User: The target is a CARDB domain-containing protein, possibly just one domain of it: MGFICKQSNPSATTLTTLYTVPAVTETVVSTFTVCNRSATPTSFRIAIRPAGAAISNEHYLYYDVAIAGNDTFAATIGATLSTTDVVSVYATLATLTFQLFGQENAT
The starting binder is a nanobody: QVQLVESGGGLVQAGGSLRLSCAASGSTVSDNDMGWYRQAPGKQRELVAAIRDDGRIKYADSVKGRFTLSRDNAKNTVYLQMNSLKPEDTAVYYCNVIKYDPYWGQGTQVTVSS

Computed backbone of the complex, before any changes:
Amino acid sequence: MGFICKQSNPSATTLTTLYTVPAVTETVVSTFTVCNRSATPTSFRIAIRPAGAAISNEHYLYYDVAIAGNDTFAATIGATLSTTDVVSVYATLATLTFQLFGQENAT
Amino acid sequence: QVQLVESGGGLVQAGGSLRLSCAASGSTVSDNDMGWYRQAPGKQRELVAAIRDDGRIKYADSVKGRFTLSRDNAKNTVYLQMNSLKPEDTAVYYCNVIKYDPYWGQGTQVTVSS
């Protein structure tokens, strides 16, 4: 059992792995944050891909959500993930920092 | 580029044995979370056996005492020794490695006849 924080600064328009649930592990994600480090407005996506499956529309929690310059988006959702599930992130401009907070439990 | 190739499946009578192999490239079997999973028709994929980054091995309750996970680091290969096979062990068996992203093999069919 352990608390986790995962962080990513993805390249523009590049679906990027933020976190993969380890073997024999279940994870509760408490919070996502997205910080726009630039004054230029942009957009982001966050997806959960079961067992690392190729990206598909039903995987998206957030799709091209607008974020104002110098602003932060935060969501506390309690997402429950199983081993090999992948949290993927996407930024329209390479100006966003994604963070994931949660807890891993051994199974 | 990570690639996993499973082999060793086949048809076997109940009570028999099989040894599955998973040859890895682009990833070192000793450094990453690895595991065997299986999927029977109409069922969800389930854990069979996995080794975590701390070296502990976990077996599904249904296979404890019958299946053994092992590694050959020189060949970069993971094995699943399956003894005392039962018809309910019939499934496609998949090898998995987690190296930042999860990677899956193509699967090998195991069929256990009564």
Where do they meet?

Expert: Binder CDR3 lies against target strand residues T17, T20, T84 and V86 and loop residues P22 and G52. CDR1 and CDR2 meet target loop residues A23, V24 and T107, while framework W104 touches target A51 and T84. Numbering is sequential along each chain, with no antibody scheme. Every structure and binding outcome here is a computer prediction, not a measurement.

User: Binder R52, in CDR2, rests against target A23. What does R52I do?

Expert: Predicted binding is sharply reduced, so the starting design remains the parent. Isoleucine touches target V24 instead, and binder I98 picks up A23. The shorter, branched side chain probably cannot replace arginine's reach and polar tip.

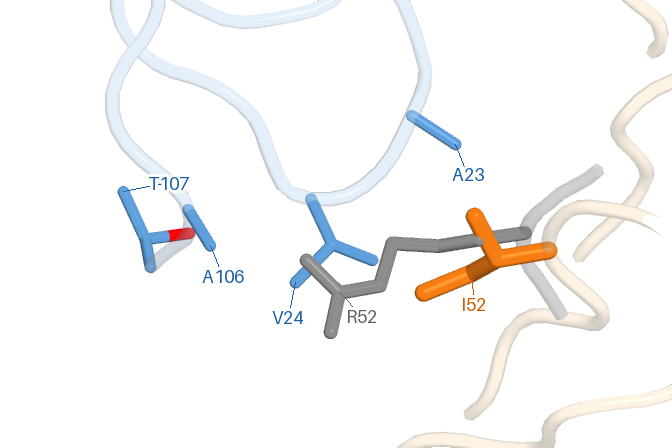
R52I near target A23 and V24, with the old side chain gray, the new one orange and target residues blue. Throughout, dashed lines are the polar contacts of just the one model drawn; a bond that most other predictions lack is treated as absent in the text.

User: In CDR1, D33 touches target A23 and hydrogen-bonds to its backbone. What about D33L?

Expert: It is computed to be strongly unfavorable and is dropped. Leucine still touches A23 but cannot hydrogen-bond through its side chain, and binder R52 loses A23 while I98 gains it. The aspartate's polar anchor seems to matter more than added hydrophobicity.

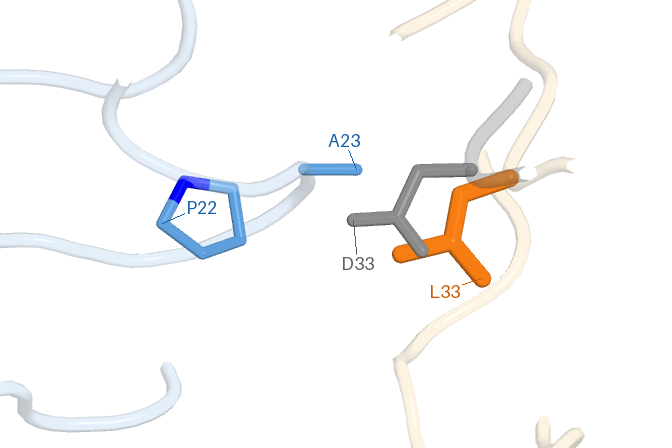
D33L beside target P22 and A23.

User: CDR2's A50 grazes target A23 and V24, and CDR3's I98 sits against target T20, P22 and T84. How does A50S/I98W fare?

Expert: Predicted binding falls steeply, and the parent stays. No reliable pose emerges. Tryptophan may be too bulky for isoleucine's place, but the two mutations cannot be separated.

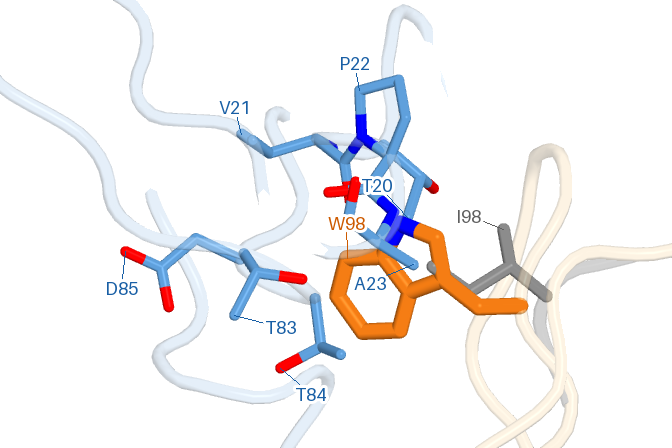
I98W overlaid on the parent's pose, near target T20, P22 and T84.

User: Y100 in CDR3 touches target T17 and hydrogen-bonds to its backbone, while its own backbone bonds to target T20. And Y100G?

Expert: Predicted binding is improved, and this variant becomes the parent. Glycine gives up the T17 contacts but keeps the backbone bond to T20. Lost contacts do not explain a gain; perhaps the loop settles more easily without the ring.

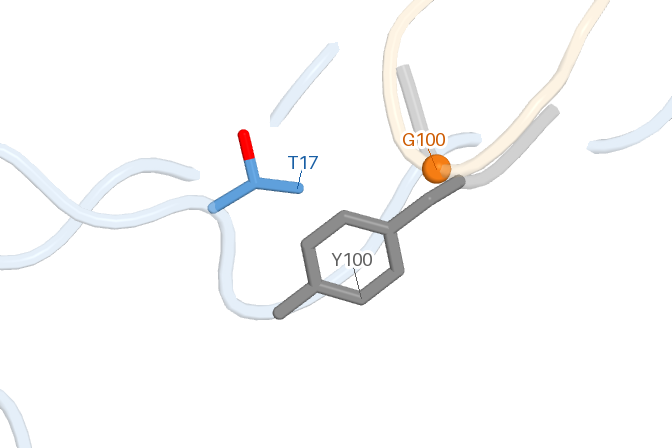
Y100G beside target T17.

User: Also in CDR3, N96 brushes target T84 and D101 hydrogen-bonds to target T17. What happens with N96D/D101S?

Expert: The pair is computed to be highly unfavorable and is discarded. The binder has no dependable placement. Serine may be too short to reach T17, or the new charge at 96 may be poorly accommodated.

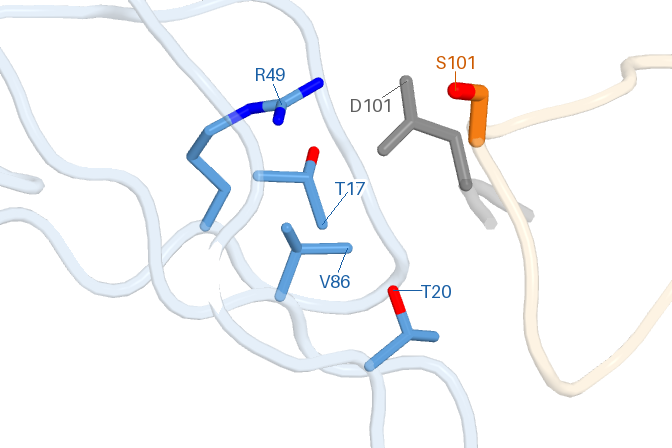
D101S overlaid on the parent's pose, near target T17, T20, R49 and V86.

User: D33F/N96T changes the hydrogen-bond partner of target A23 and the light contact with target T84. What is the result?

Expert: Predicted binding is greatly reduced, leaving the parent in place. Phenylalanine touches A23 without the hydrogen bond, binder R52 loses A23, and threonine makes no lasting contact. Binder D101 gains a salt bridge to target R49, apparently too little to compensate. The pattern resembles D33L, though N96T may contribute.

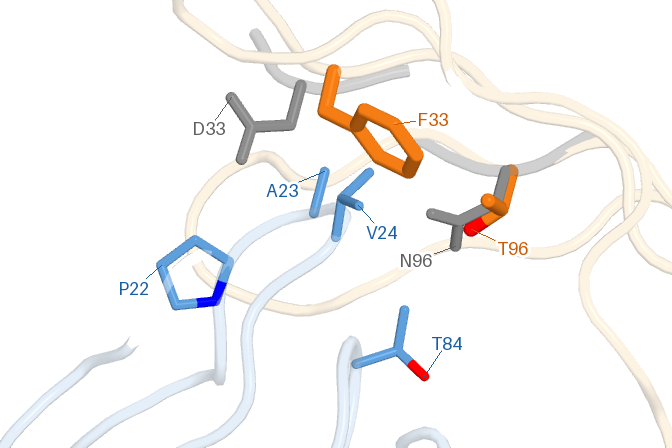
D33F/N96T with target P22, A23, V24 and T84.

User: Binder D33 and R52 meet target A23, N96 skims target T84, and I98 contacts target T20, P22 and T84. What about D33S/R52K/N96R/I98P?

Expert: This combination is computed to be very unfavorable and is not kept. It yields no trustworthy pose. Both partners of A23 change while proline constrains the CDR3 backbone, so several causes are plausible.

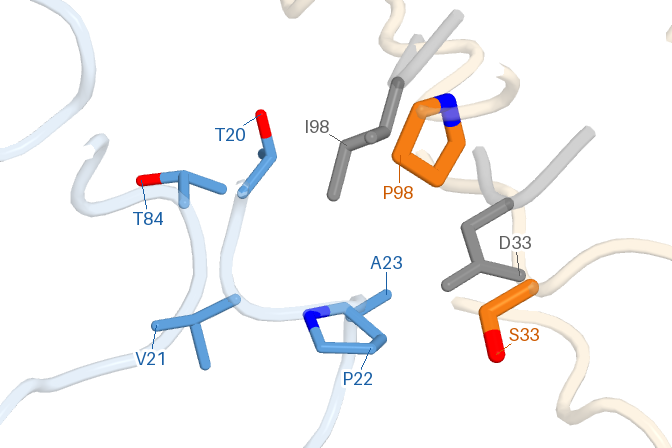
I98P and D33S near target T20, P22, A23 and T84.

User: D101 bonds to target T17, and its CDR3 neighbor P102 lies against target T20, G52, T84 and V86. How does D101Y/P102G do?

Expert: There is a large reduction in predicted binding, so the parent stands. The pose is uncertain. Replacing a small acid with a ring could disrupt the T17 bond, while glycine could loosen the loop.

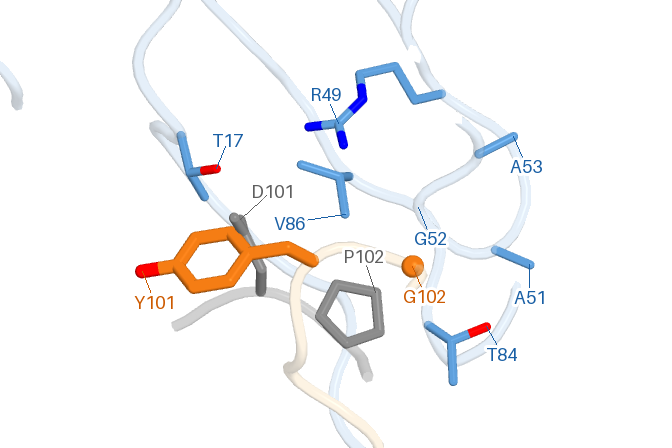
P102G and D101Y overlaid on the parent's pose, near target T17, R49, T84 and V86.

User: D54E/P102A changes a CDR2 residue with no stable target contact, along with that same proline against target T20, G52, T84 and V86. What follows?

Expert: The pair is computed to be favorable and gives the new parent. E54 makes no stable contact either, and alanine touches only T84. Binder D101, however, now forms a salt bridge with target R49 and leans on V86. Removing the proline ring may let the aspartate sit better, although neither mutation is tested alone.

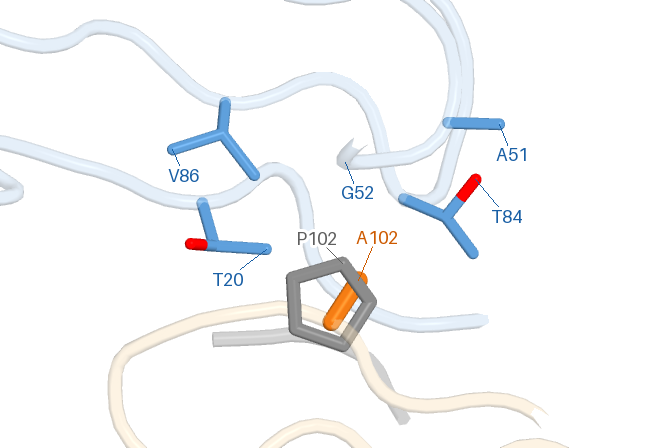
P102A with target T20, G52, T84 and V86.

User: Binder A50 lightly touches target A23 and V24; K58 contacts target V24 and T107, bonding to the latter's backbone. I98 covers target T20, P22 and T84, and D101 engages target T17, R49 and V86. What of A50Y/K58F/I98F/D101N?

Expert: Predicted binding is much reduced, and the parent is retained. No convincing pose forms. Three new rings could crowd the interface, phenylalanine cannot make lysine's hydrogen bond, and asparagine lacks the charge for R49.

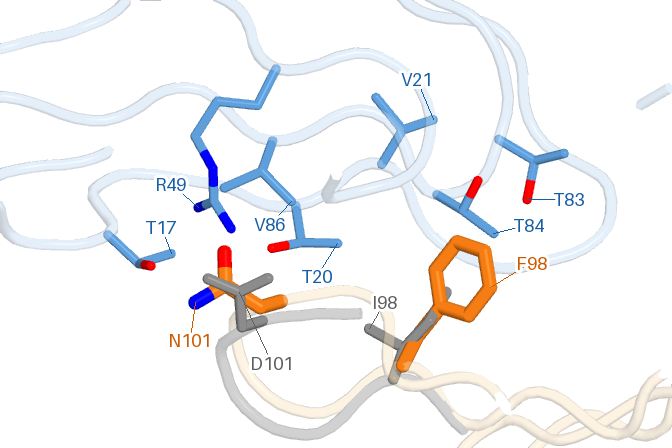
I98F and D101N overlaid on the parent's pose, near target T17, T20, R49 and T84.

User: Within CDR3, I98 meets target T20, P22 and T84, G100 bonds to T20, D101 holds T17, R49 and V86, and A102 touches T84. And I98R/G100S/D101A/A102G?

Expert: The set is computed to be markedly unfavorable and is set aside. Its placement is unresolved. A charge in a largely nonpolar spot and the loss of the acid facing R49 are both possible causes.

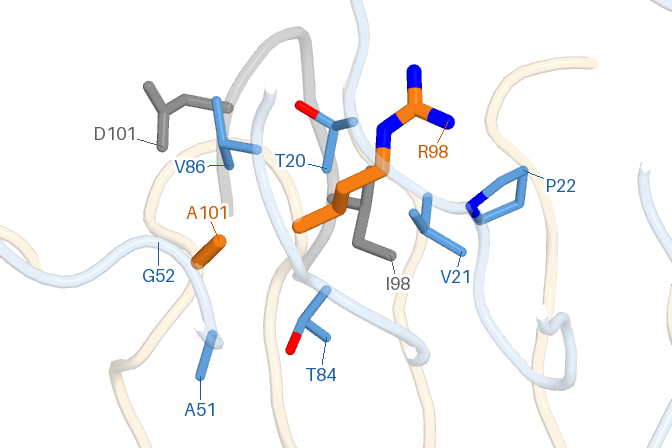
I98R and D101A near target T20, P22, T84 and V86.

User: T28 and M34 in CDR1 and R56 in CDR2 have no persistent target contacts, and G100 bonds through its backbone to target T20. What does T28S/M34A/R56M/G100N give?

Expert: Improved predicted binding, and all four mutations carry forward. Methionine now rests on target V24, a suitable hydrophobic partner. Asparagine touches target T17 and preserves the T20 bond. S28 and A34 make no lasting contact. The added packing may explain the gain, but no single mutation can be credited.

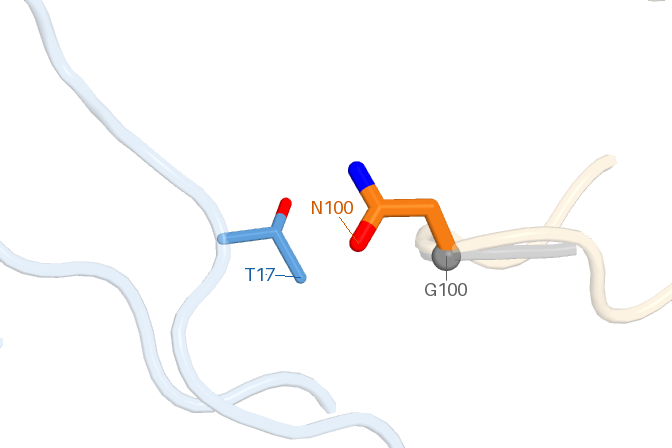
G100N beside target T17.

User: Binder D33 bonds to target A23, N96 grazes target T84, N100 contacts target T17 and T20, and A102 touches T84. How about D33L/N96R/N100S/A102V?

Expert: Predicted binding drops heavily, and the parent is unchanged. No pose is well supported. D33L is already costly alone in the starting design and could account for this, leaving the other three hard to judge.

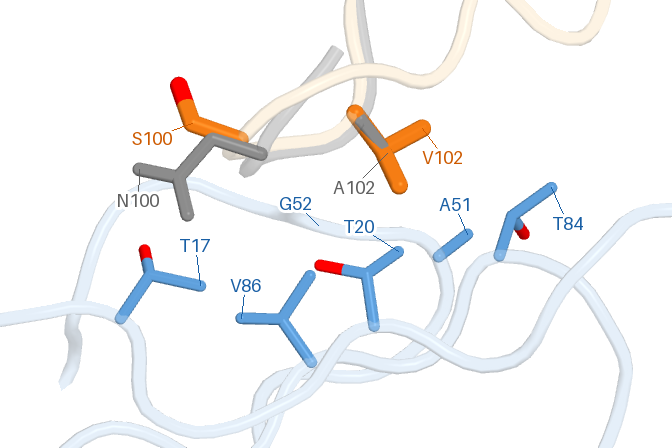
A102V and N100S overlaid on the parent's pose, near target T17, T20, T84 and V86.

User: D33Y puts a ring with a hydroxyl where aspartate bonds to the backbone of target A23. What is predicted?

Expert: It is computed to be strongly unfavorable and is not adopted. Tyrosine touches target P22 and A23 but does not make the hydrogen bond. Binder R52 shifts from A23 to V24, M56 loses V24, and I98 gains A23. The ring seems to disturb its neighbors as well as removing the anchor.

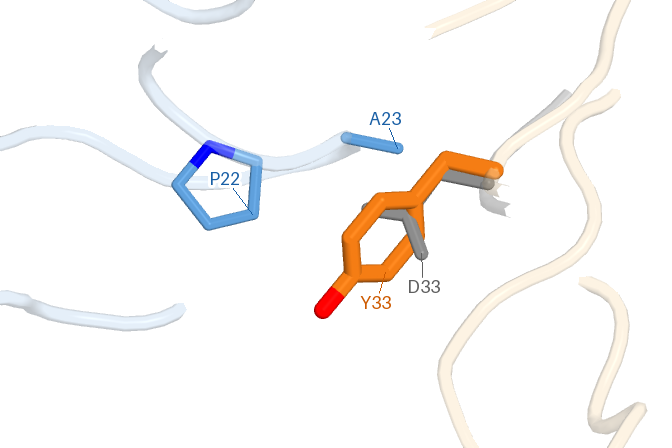
D33Y against target P22 and A23.

User: I98V/N100D/D101L/A102S alters CDR3's contacts with the target: I98 with T20, P22 and T84, N100 with T17 and T20, D101 with T17, R49 and V86, and A102 with T84. Where does that lead?

Expert: To greatly reduced predicted binding, so the parent holds. The model cannot place this variant with confidence. Leucine can form neither the T17 hydrogen bond nor the R49 salt bridge, and an acid at 100 may be no substitute, though the causes are entangled.

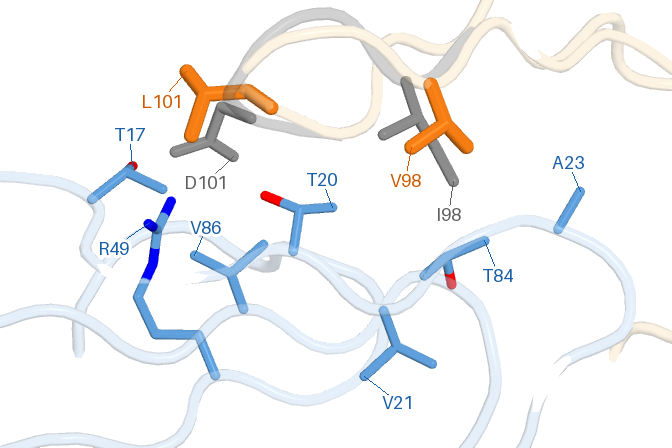
I98V and D101L near target T17, T20, R49, T84 and V86.

User: What about I98L alone, at the contact with target T20, P22 and T84?

Expert: Predicted binding is essentially unchanged, and the parent keeps isoleucine. Leucine retains all three contacts and adds target A23, while binder N100 trades packing on target T17 for a backbone hydrogen bond to it. Either similarly sized aliphatic side chain appears to fit.

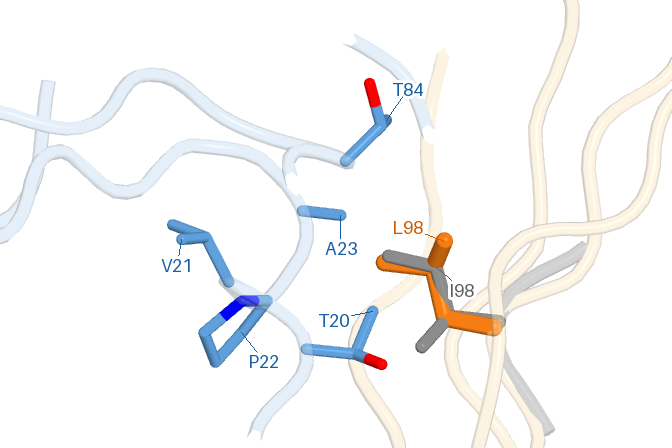
I98L with target T20, P22, A23 and T84.

User: And D33W, replacing the aspartate that touches and bonds to target A23?

Expert: Predicted binding is severely reduced, and the parent remains. Tryptophan covers target P22 and A23 without the hydrogen bond. Binder I98 gains A23, but R52 loses it and M56 loses target V24. As with tyrosine, extra surface apparently cannot replace a compact polar contact.

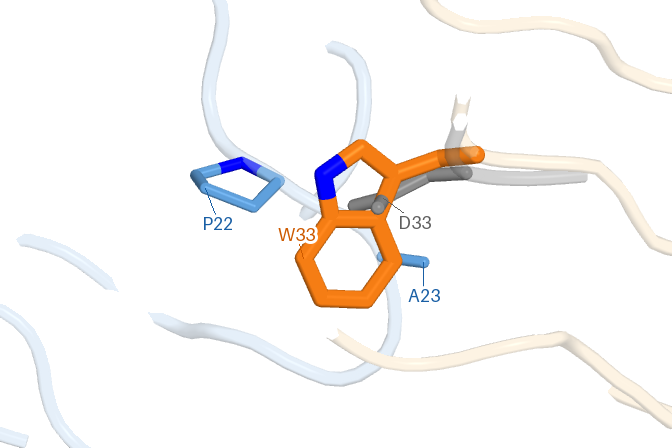
D33W against target P22 and A23.

User: Which design is best overall?

Expert: The current parent, T28S/M34A/D54E/R56M/Y100N/P102A relative to the start, has a confidently modelled interface and greatly improved predicted binding: QVQLVESGGGLVQAGGSLRLSCAASGSSVSDNDAGWYRQAPGKQRELVAAIRDEGMIKYADSVKGRFTLSRDNAKNTVYLQMNSLKPEDTAVYYCNVIKNDAYWGQGTQVTVSS

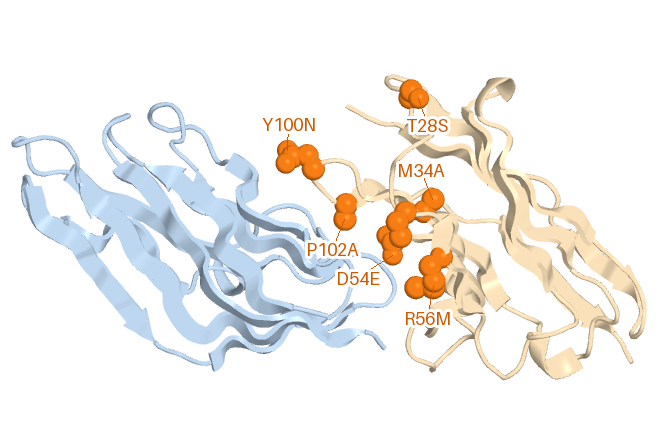
The final complex, with the target pale blue, the binder pale orange and side chains that differ from the start as orange spheres.

User: What does this target want from a binder?

Expert: Around target A23, the predictions favor aspartate at binder 33 for the backbone hydrogen bond and arginine at 52, which in the final model also bonds to target T25. Binder M56 and K58 cover target V24, K58 bonds to the backbone of target T107, and W104 bonds to that of target A51.

In CDR3, they favor isoleucine or leucine at 98 against target T20, P22 and T84. Position 100 bonds to T20 through its backbone and suits glycine, or asparagine in the final combination. Aspartate at 101 pairs with target T17 and R49, with a small alanine beside it at 102.

The predictions argue against large hydrophobic or aromatic residues at 33 and isoleucine at 52. Replacing D101, or putting a ring or charge at 98, also looks risky, though those changes appear only alongside other mutations.